The target is bacteriohemerythrin from Aneurinibacillus, a member of a family of oxygen-binding, non-heme iron proteins. The site is a helical surface where nonpolar side chains lie among charged and polar ones, and the binder is a nanobody of 116 residues.

Target sequence: MSEEITKVEFTDDLYTGIEFVDDQHRQLIDRINMLLDAIQQNDEEFIEDTVGYVLQYTLFHFKSEENVMMRSLYEEFEMHRDQHSIFIKKMFALKMEIEESGITQALVQTLKKELLEWLIMHIQVQDKKLASIEMEAHL

Starting nanobody: EVQLVESGGGLVQAGGSLRLFCAASGFTISDYLTAWLRQAPGKRREWVALITDDGDKLYADSVKDRFTISRDNAKNTVSLQMNSLKPEDTAIYFCARLDDGGKLLWGQGTQVTVSS

Structure prediction before any mutation:
Amino acid sequence: MSEEITKVEFTDDLYTGIEFVDDQHRQLIDRINMLLDAIQQNDEEFIEDTVGYVLQYTLFHFKSEENVMMRSLYEEFEMHRDQHSIFIKKMFALKMEIEESGITQALVQTLKKELLEWLIMHIQVQDKKLASIEMEAHL
Amino acid sequence: EVQLVESGGGLVQAGGSLRLFCAASGFTISDYLTAWLRQAPGKRREWVALITDDGDKLYADSVKDRFTISRDNAKNTVSLQMNSLKPEDTAIYFCARLDDGGKLLWGQGTQVTVSS
Repeated sequence: MSEEITKVEFTDDLYTGIEFVDDQHRQLIDRINMLLDAIQQNDEEFIEDTVGYVLQYTLFHFKSEENVMMRSLYEEFEMHRDQHSIFIKKMFALKMEIEESGITQALVQTLKKELLEWLIMHIQVQDKKLASIEMEAHL
Repeated sequence: EVQLVESGGGLVQAGGSLRLFCAASGFTISDYLTAWLRQAPGKRREWVALITDDGDKLYADSVKDRFTISRDNAKNTVSLQMNSLKPEDTAIYFCARLDDGGKLLWGQGTQVTVSS
């Protein structure tokens, strides 16, 4: 039995010790939870709005991460940027699908399994690596 | 009052080039993600290119290496250079802006027709 994600908690796994990173992670988690709530309520208009909300804030968060990587000449920058680009493409394509065709169960599954779960894992794994580099770079 | 207006569409021969423009009024275009989308007859609208507020450029696989998105902040415009055009590029092309609330603002579109 696989368990579907319904809520994300801000846990020690997400804490980096860098104030602006932790603040952005909290804001992103809040938006992810709003989207999960909209999905659980099956509220189509709320899902549409919240997908855009997640995308907009994710763009902002990725910009902050990329600025840190550039300032510290981070060697994994290209890989990180490639991951960000892939996510932006997928999320924007999903938003366009909602705008053109409305919400379907297949689209909801794609949103939950391929986008939200990826974003949560990205925060937990990749952004913690970035936080340690930021501390070394004395930003 | 806030609007996007596309221009530059027209008829072009296969293998030719065309440049589209998207002019913004009522807001600063560089503050937002802007995308170009297209709708071919009988098909759903699909995105083709986008430029983020930071200037990152992303392309759909079908147009990669042929289309180039650019932004001119002084003129408050985004443009799409389309090279090596094919008949399957025939579509109405729209520009769209993603605002702070995650909503899309659409232009009215400009027709591009690529003949054999």

Numbering runs sequentially along each chain and follows no antibody scheme. All structures and effects here are computed predictions, unconfirmed by experiment.

At the start, binder Leu33, Ala35, Trp47, Leu50 and Leu104 surround target Phe92, while framework residues Leu37 and Trp106 rest against target Met96. Of the binding loops, CDR2 faces target Lys63, Glu66 and the stretch from Ser85 to Lys89, and CDR3 reaches target Asp49, Leu55 and Lys95.

## Variant 1: two CDR3 aspartates

For Asp99Ser + Asp100Pro, the predicted effect is negative. Both aspartates only graze the target near its Gln56. The serine does likewise, the proline makes no lasting contact, and binder Leu33 loses target Phe92. Proline's restricted backbone may distort the loop, though this variant does not separate the edits. The starting design stays.

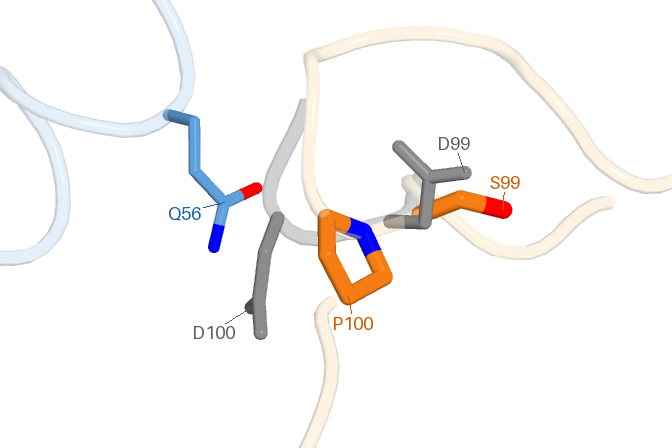
Asp99Ser + Asp100Pro near target Gln56, with old side chains in gray, new ones in orange and target residues in blue. The close-ups each come from a single predicted structure, whose polar contacts are dashed; some don't hold up in repeat predictions, and the text doesn't count them.

## Variant 2: nonpolar edits in each loop

Leu33Phe + Asp56Ile + Asp100Leu is computed to be unfavorable and is dropped. Binder Leu100 gains packing against target Leu55, Gln56 and Leu59, and Ile56 removes a negative charge near target Glu66. However, Phe33 in CDR1 keeps only target Leu59, losing Phe92, and binder Arg45 stops packing against target Glu100. Such losses may outweigh the added nonpolar contact.

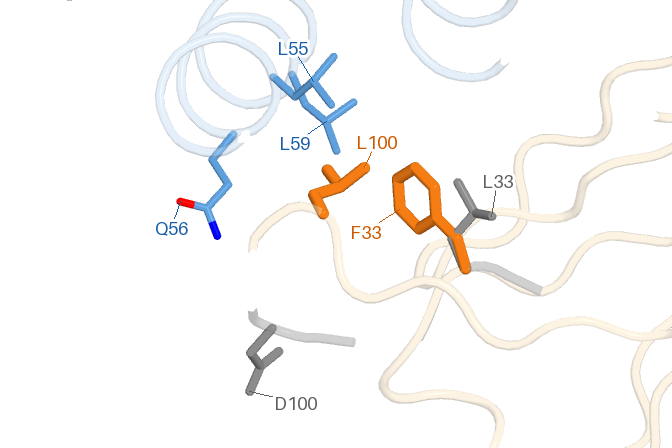
Leu33Phe + Asp100Leu with target Leu55, Gln56 and Leu59, the old binder laid onto the new pose.

## Variant 3: charge in CDR2

Asp53Asn + Tyr59Arg has a positive predicted effect and becomes the best design so far. Binder position 53 gives up a salt bridge to target Lys63, and position 59 a backbone hydrogen bond to target Lys89, so the local contacts do not explain the gain. It may come from new packing elsewhere: binder Thr52 meets target Ile88, and binder Arg44 settles against target Glu100 and Ser101.

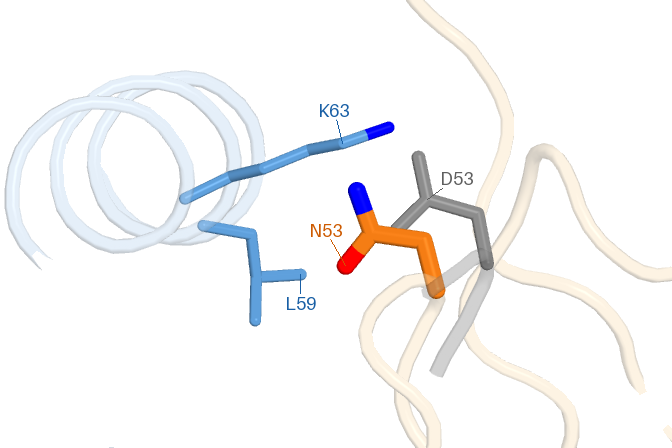
Asp53Asn beside target Leu59 and Lys63.

## Variant 4: position 56

On its own, Asp56Arg is computed to be favorable, and it is carried forward. The CDR2 aspartate sits close to target Glu66, which is also negative. Arginine turns that likely repulsion into a salt bridge, lies along target Arg81, Ser85 and Ile88, and hydrogen bonds to Ser85 and the Arg81 backbone. These gains apparently outweigh placing another positive charge near target Arg81.

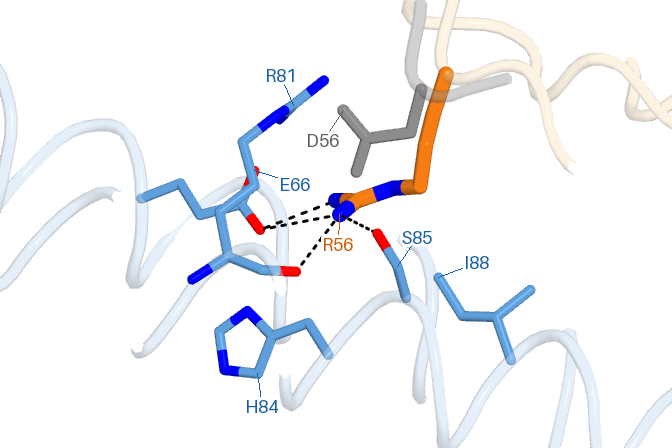
Asp56Arg among target Glu66, Arg81, His84, Ser85 and Ile88.

## Variant 5: positions 56, 58 and 102

The predicted effect of Arg56Lys + Leu58Tyr + Gly102Ser is strongly negative, and the edits are discarded. The nanobody cannot be placed reliably, so its new contacts are unknown. Lysine may not reproduce arginine's hydrogen bonds, tyrosine may crowd the space leucine fills by target Ser85, Ile88 and Lys89, or serine may disturb the CDR3 backbone where it bonds to target Lys95.

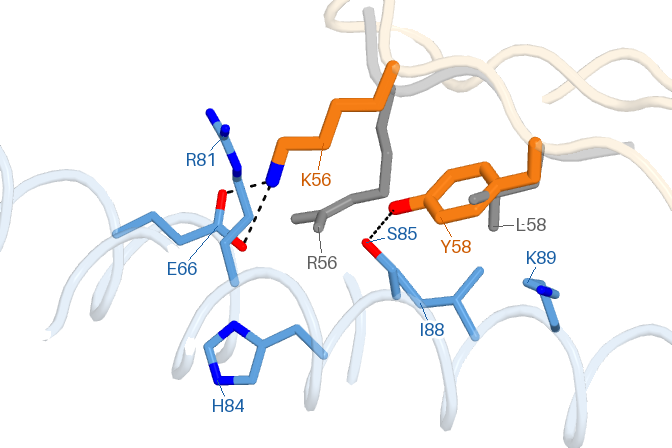
Arg56Lys + Leu58Tyr with target Glu66, Arg81, Ser85, Ile88 and Lys89.

## Variant 6: position 104

Leu104Arg is computed to be unfavorable and is not kept. This CDR3 leucine lies against target Lys95 and Met96, whereas arginine leaves them to form a salt bridge with target Glu99. Binder Trp106 also loses target Met96. The new charge pair seems a poor trade for nonpolar cover over the methionine.

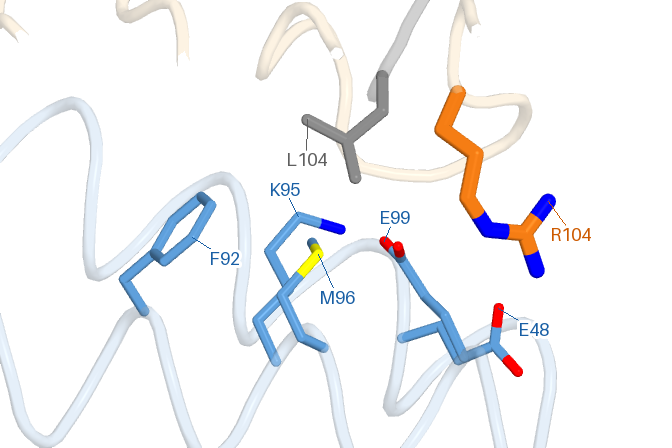
Leu104Arg near target Phe92, Lys95, Met96 and Glu99.

## Variant 7: positions 54, 56 and 58

With Asp54Gly + Arg56Ile + Leu58Asn, the predicted effect is positive, and these CDR2 edits join the best design so far. Gly54 gives up packing on target Lys63, but removes a negative charge near target Glu66 and makes a backbone hydrogen bond to target Arg81. Ile56 loses arginine's salt bridge and fits against target Arg81, His84 and Ser85. Asn58 leaves target Ile88, keeps Lys89, and hydrogen bonds to both the side chain and backbone of target Ser85.

Binder Leu50 also gains target Ile88, and binder Thr52 gains target Leu59. The loop may sit more snugly as a whole, but no single edit can take the credit. Ile56 also appears in the unfavorable variant 2, so its value may depend on its neighbors.

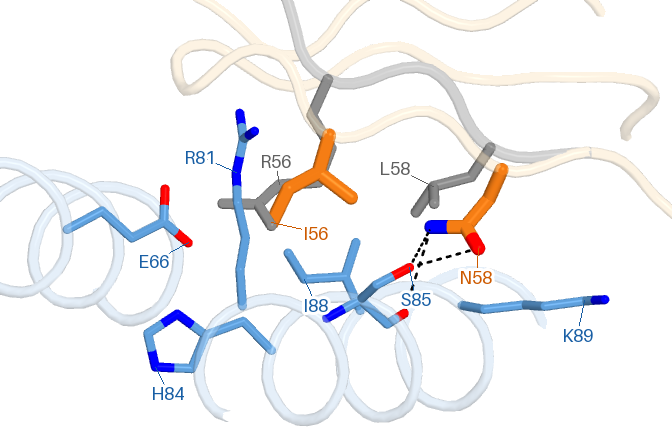
Arg56Ile + Leu58Asn with target Glu66, Arg81, His84, Ser85, Ile88 and Lys89.

## Variant 8: positions 33 and 100

Leu33Met + Asp100Asn is computed to be neutral, leaving the best design so far unchanged. Methionine, flexible and close to leucine in size, keeps both target Leu59 and Phe92. Asparagine brushes target Tyr53 and Gln56 just as aspartate does. Binder Leu98 loses target Lys95 without an evident net cost.

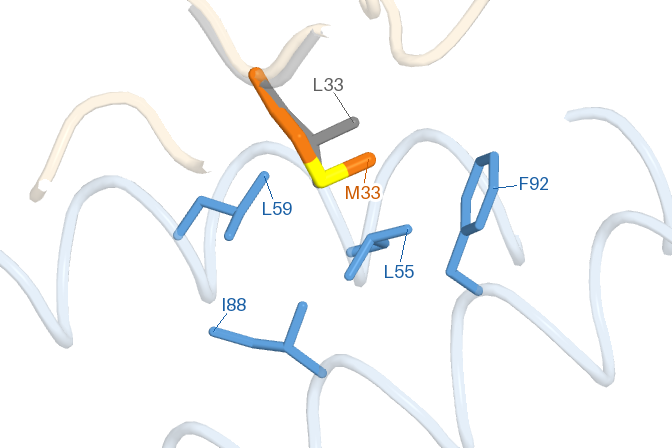
Leu33Met among target Leu55, Leu59, Ile88 and Phe92.

## Variant 9: two CDR3 leucines

Leu98Ala + Leu104Arg has a strongly negative predicted effect and is set aside. No dependable model of the complex emerges. Before the edits, binder Leu98 touches target Leu55, Gln56 and Lys95, and binder Leu104 covers target Lys95 and Met96. Arg104 is already unfavorable alone on an earlier design, and shortening Leu98 plausibly removes more of the loop's support.

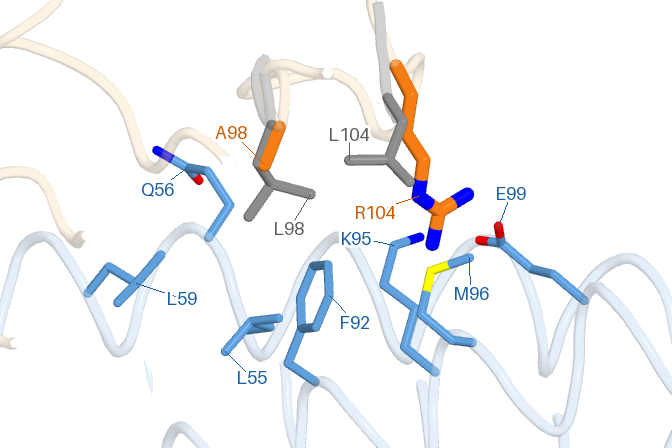
Leu98Ala + Leu104Arg laid onto the earlier design's pose, with target Leu55, Gln56, Lys95, Met96 and Glu99.

## Variant 10: position 102

The single edit Gly102Asn is computed to be highly unfavorable, so glycine stays. Asparagine keeps the backbone hydrogen bond to target Lys95 and even adds contact with target Gly52. Farther away, binder Arg45 loses its packing and backbone hydrogen bond with target Glu100, and binder Leu50 loses target Ile88. A side chain at this point in CDR3 may shift the whole nanobody.

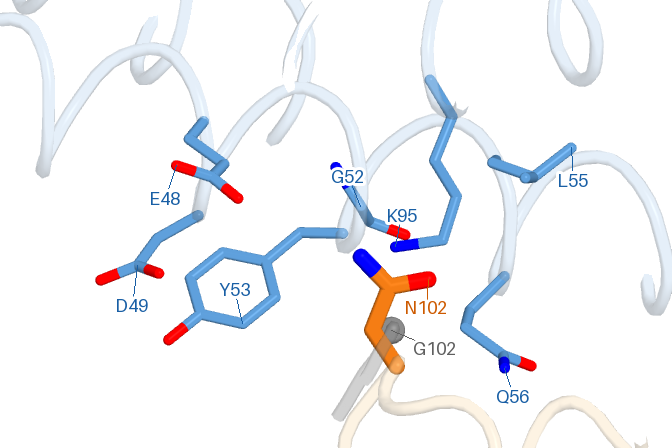
Gly102Asn near target Asp49, Gly52, Tyr53, Gln56 and Lys95.

## Variant 11: position 98

For Leu98Tyr, the predicted effect is large and negative, and leucine is retained. Tyrosine still reaches target Leu55 and Lys95 but loses Gln56. In the framework, Arg45 again loses packing and a backbone hydrogen bond with target Glu100, and Trp47 loses target Ala93. The bulky ring in CDR3 may lever the framework away from the helix.

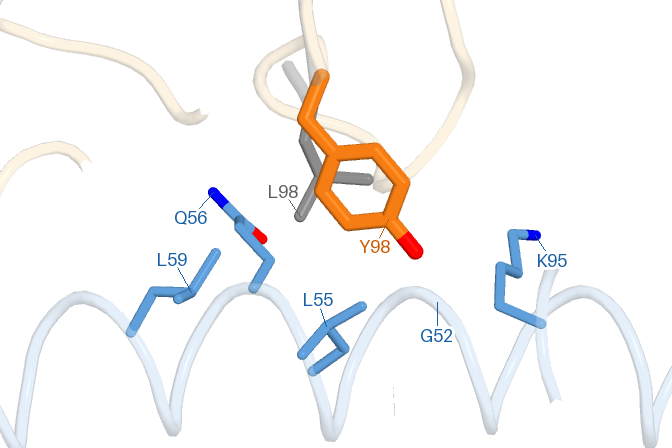
Leu98Tyr with target Gly52, Leu55, Gln56, Leu59 and Lys95.

## Variant 12: positions 33 and 58

Leu33Ile + Asn58Thr is computed to be strongly unfavorable and is not adopted. Isoleucine, which branches closer to the backbone than leucine, keeps target Leu59 but misses Phe92. Threonine stays against target Lys89 without asparagine's hydrogen bonds to target Ser85. Other contacts go too, including binder Ile56 with target His84 and binder Leu104 with target Lys95. Either edit, or both, could be responsible.

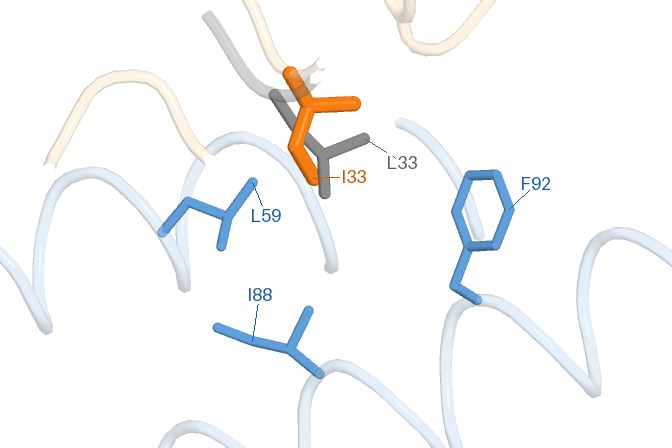
Leu33Ile beside target Leu59, Ile88 and Phe92.

## Variant 13: positions 57 and 100

Lys57Thr + Asp100Ala makes essentially no predicted difference, and the best design so far stands. Before and after, binder position 57 only skims target Ser85, and position 100 only skims target Tyr53 and Gln56. Neither charge appears to contribute much to the interface.

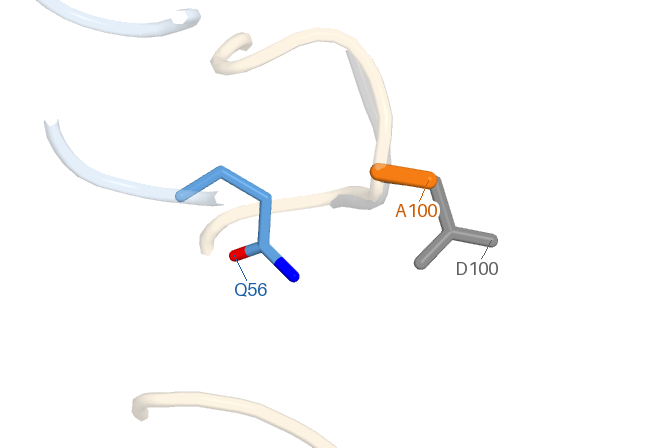
Asp100Ala near target Gln56.

## Variant 14: positions 50, 56 and 101

The predicted effect of Leu50Pro + Ile56Leu + Gly101Asp is sharply negative, and none of the edits is kept. The modelled placement is too uncertain to yield contacts. Proline could disrupt the strand where binder Leu50 meets target Ile88 and Phe92, leucine could fit less well near target His84, and aspartate could repel target Asp49. These possibilities cannot be told apart here.

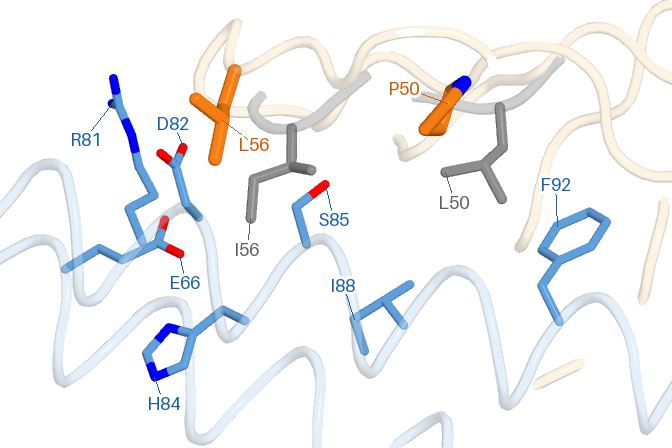
Leu50Pro + Ile56Leu with target Arg81, His84, Ser85, Ile88 and Phe92.

## Variant 15: position 99

Asp99Ser alone is computed to be neutral and is not carried forward. Either CDR3 side chain makes only glancing contact with target Gln56. This points to the proline as the likelier cause of the loss in variant 1, although CDR2 differs between the two variants.

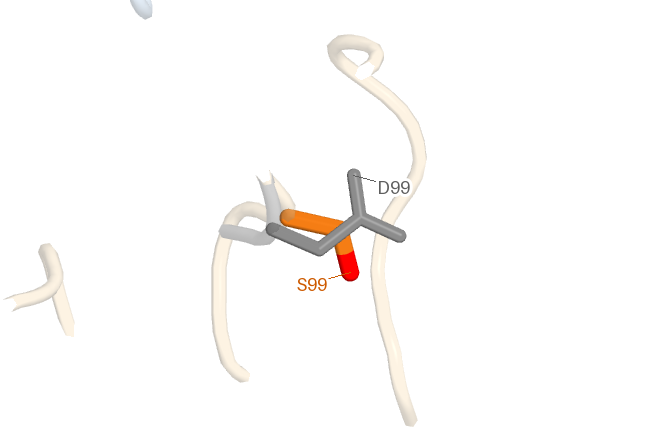
Asp99Ser, with no target residue close enough to be drawn.

## The resulting design

The best design overall is variant 7, which carries Asp53Asn + Asp54Gly + Asp56Ile + Leu58Asn + Tyr59Arg relative to the start. All these edits lie in CDR2. Their combined predicted effect is strongly positive, and the interface is modelled with confidence.

Final sequence: EVQLVESGGGLVQAGGSLRLFCAASGFTISDYLTAWLRQAPGKRREWVALITNGGIKNRADSVKDRFTISRDNAKNTVSLQMNSLKPEDTAIYFCARLDDGGKLLWGQGTQVTVSS

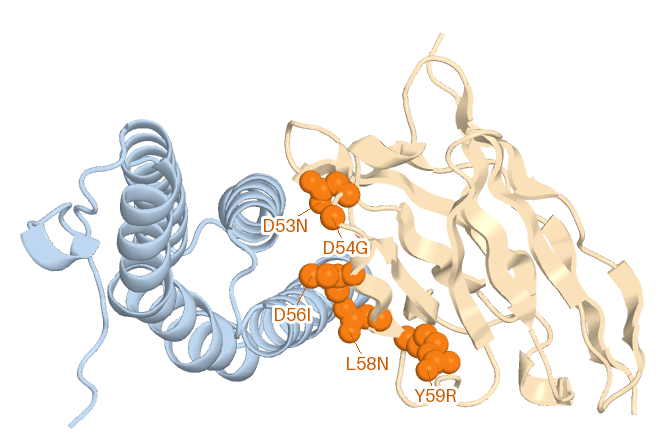
The whole final complex, with the target in pale blue, the binder in pale orange and side chains that differ from the start as orange spheres.

## What this target wants from a binder

The predictions favor nonpolar cover over target Phe92 and Met96, supplied by binder Leu33, Ala35, Trp47 and Leu50 on the first and Leu37, Leu104 and Trp106 on the second. Binder position 33 suits leucine or methionine, which reach both target Leu59 and Phe92. In CDR3, the predictions prefer leucine at 98 and 104 and glycine at 102. Salt bridges flank this core, from binder Arg45, Asp61 and Lys103 to target Glu100, Lys89 and Asp49 respectively.

In CDR2, they favor keeping acidic side chains away from target Glu66. The best combination has glycine at 54, isoleucine at 56 against the helix, and asparagine at 58 hydrogen bonding to target Ser85. Binder positions 57, 99 and 100 tolerate the small replacements tried.

The predictions argue against tyrosine at binder position 98, asparagine at 102 and arginine at 104. Less certainly, because they come with other edits, proline at 50 or 100 and phenylalanine or isoleucine at 33 are also best avoided. A new local contact tends not to pay when the binder loses packing on target Phe92, Met96 or Glu100 in return.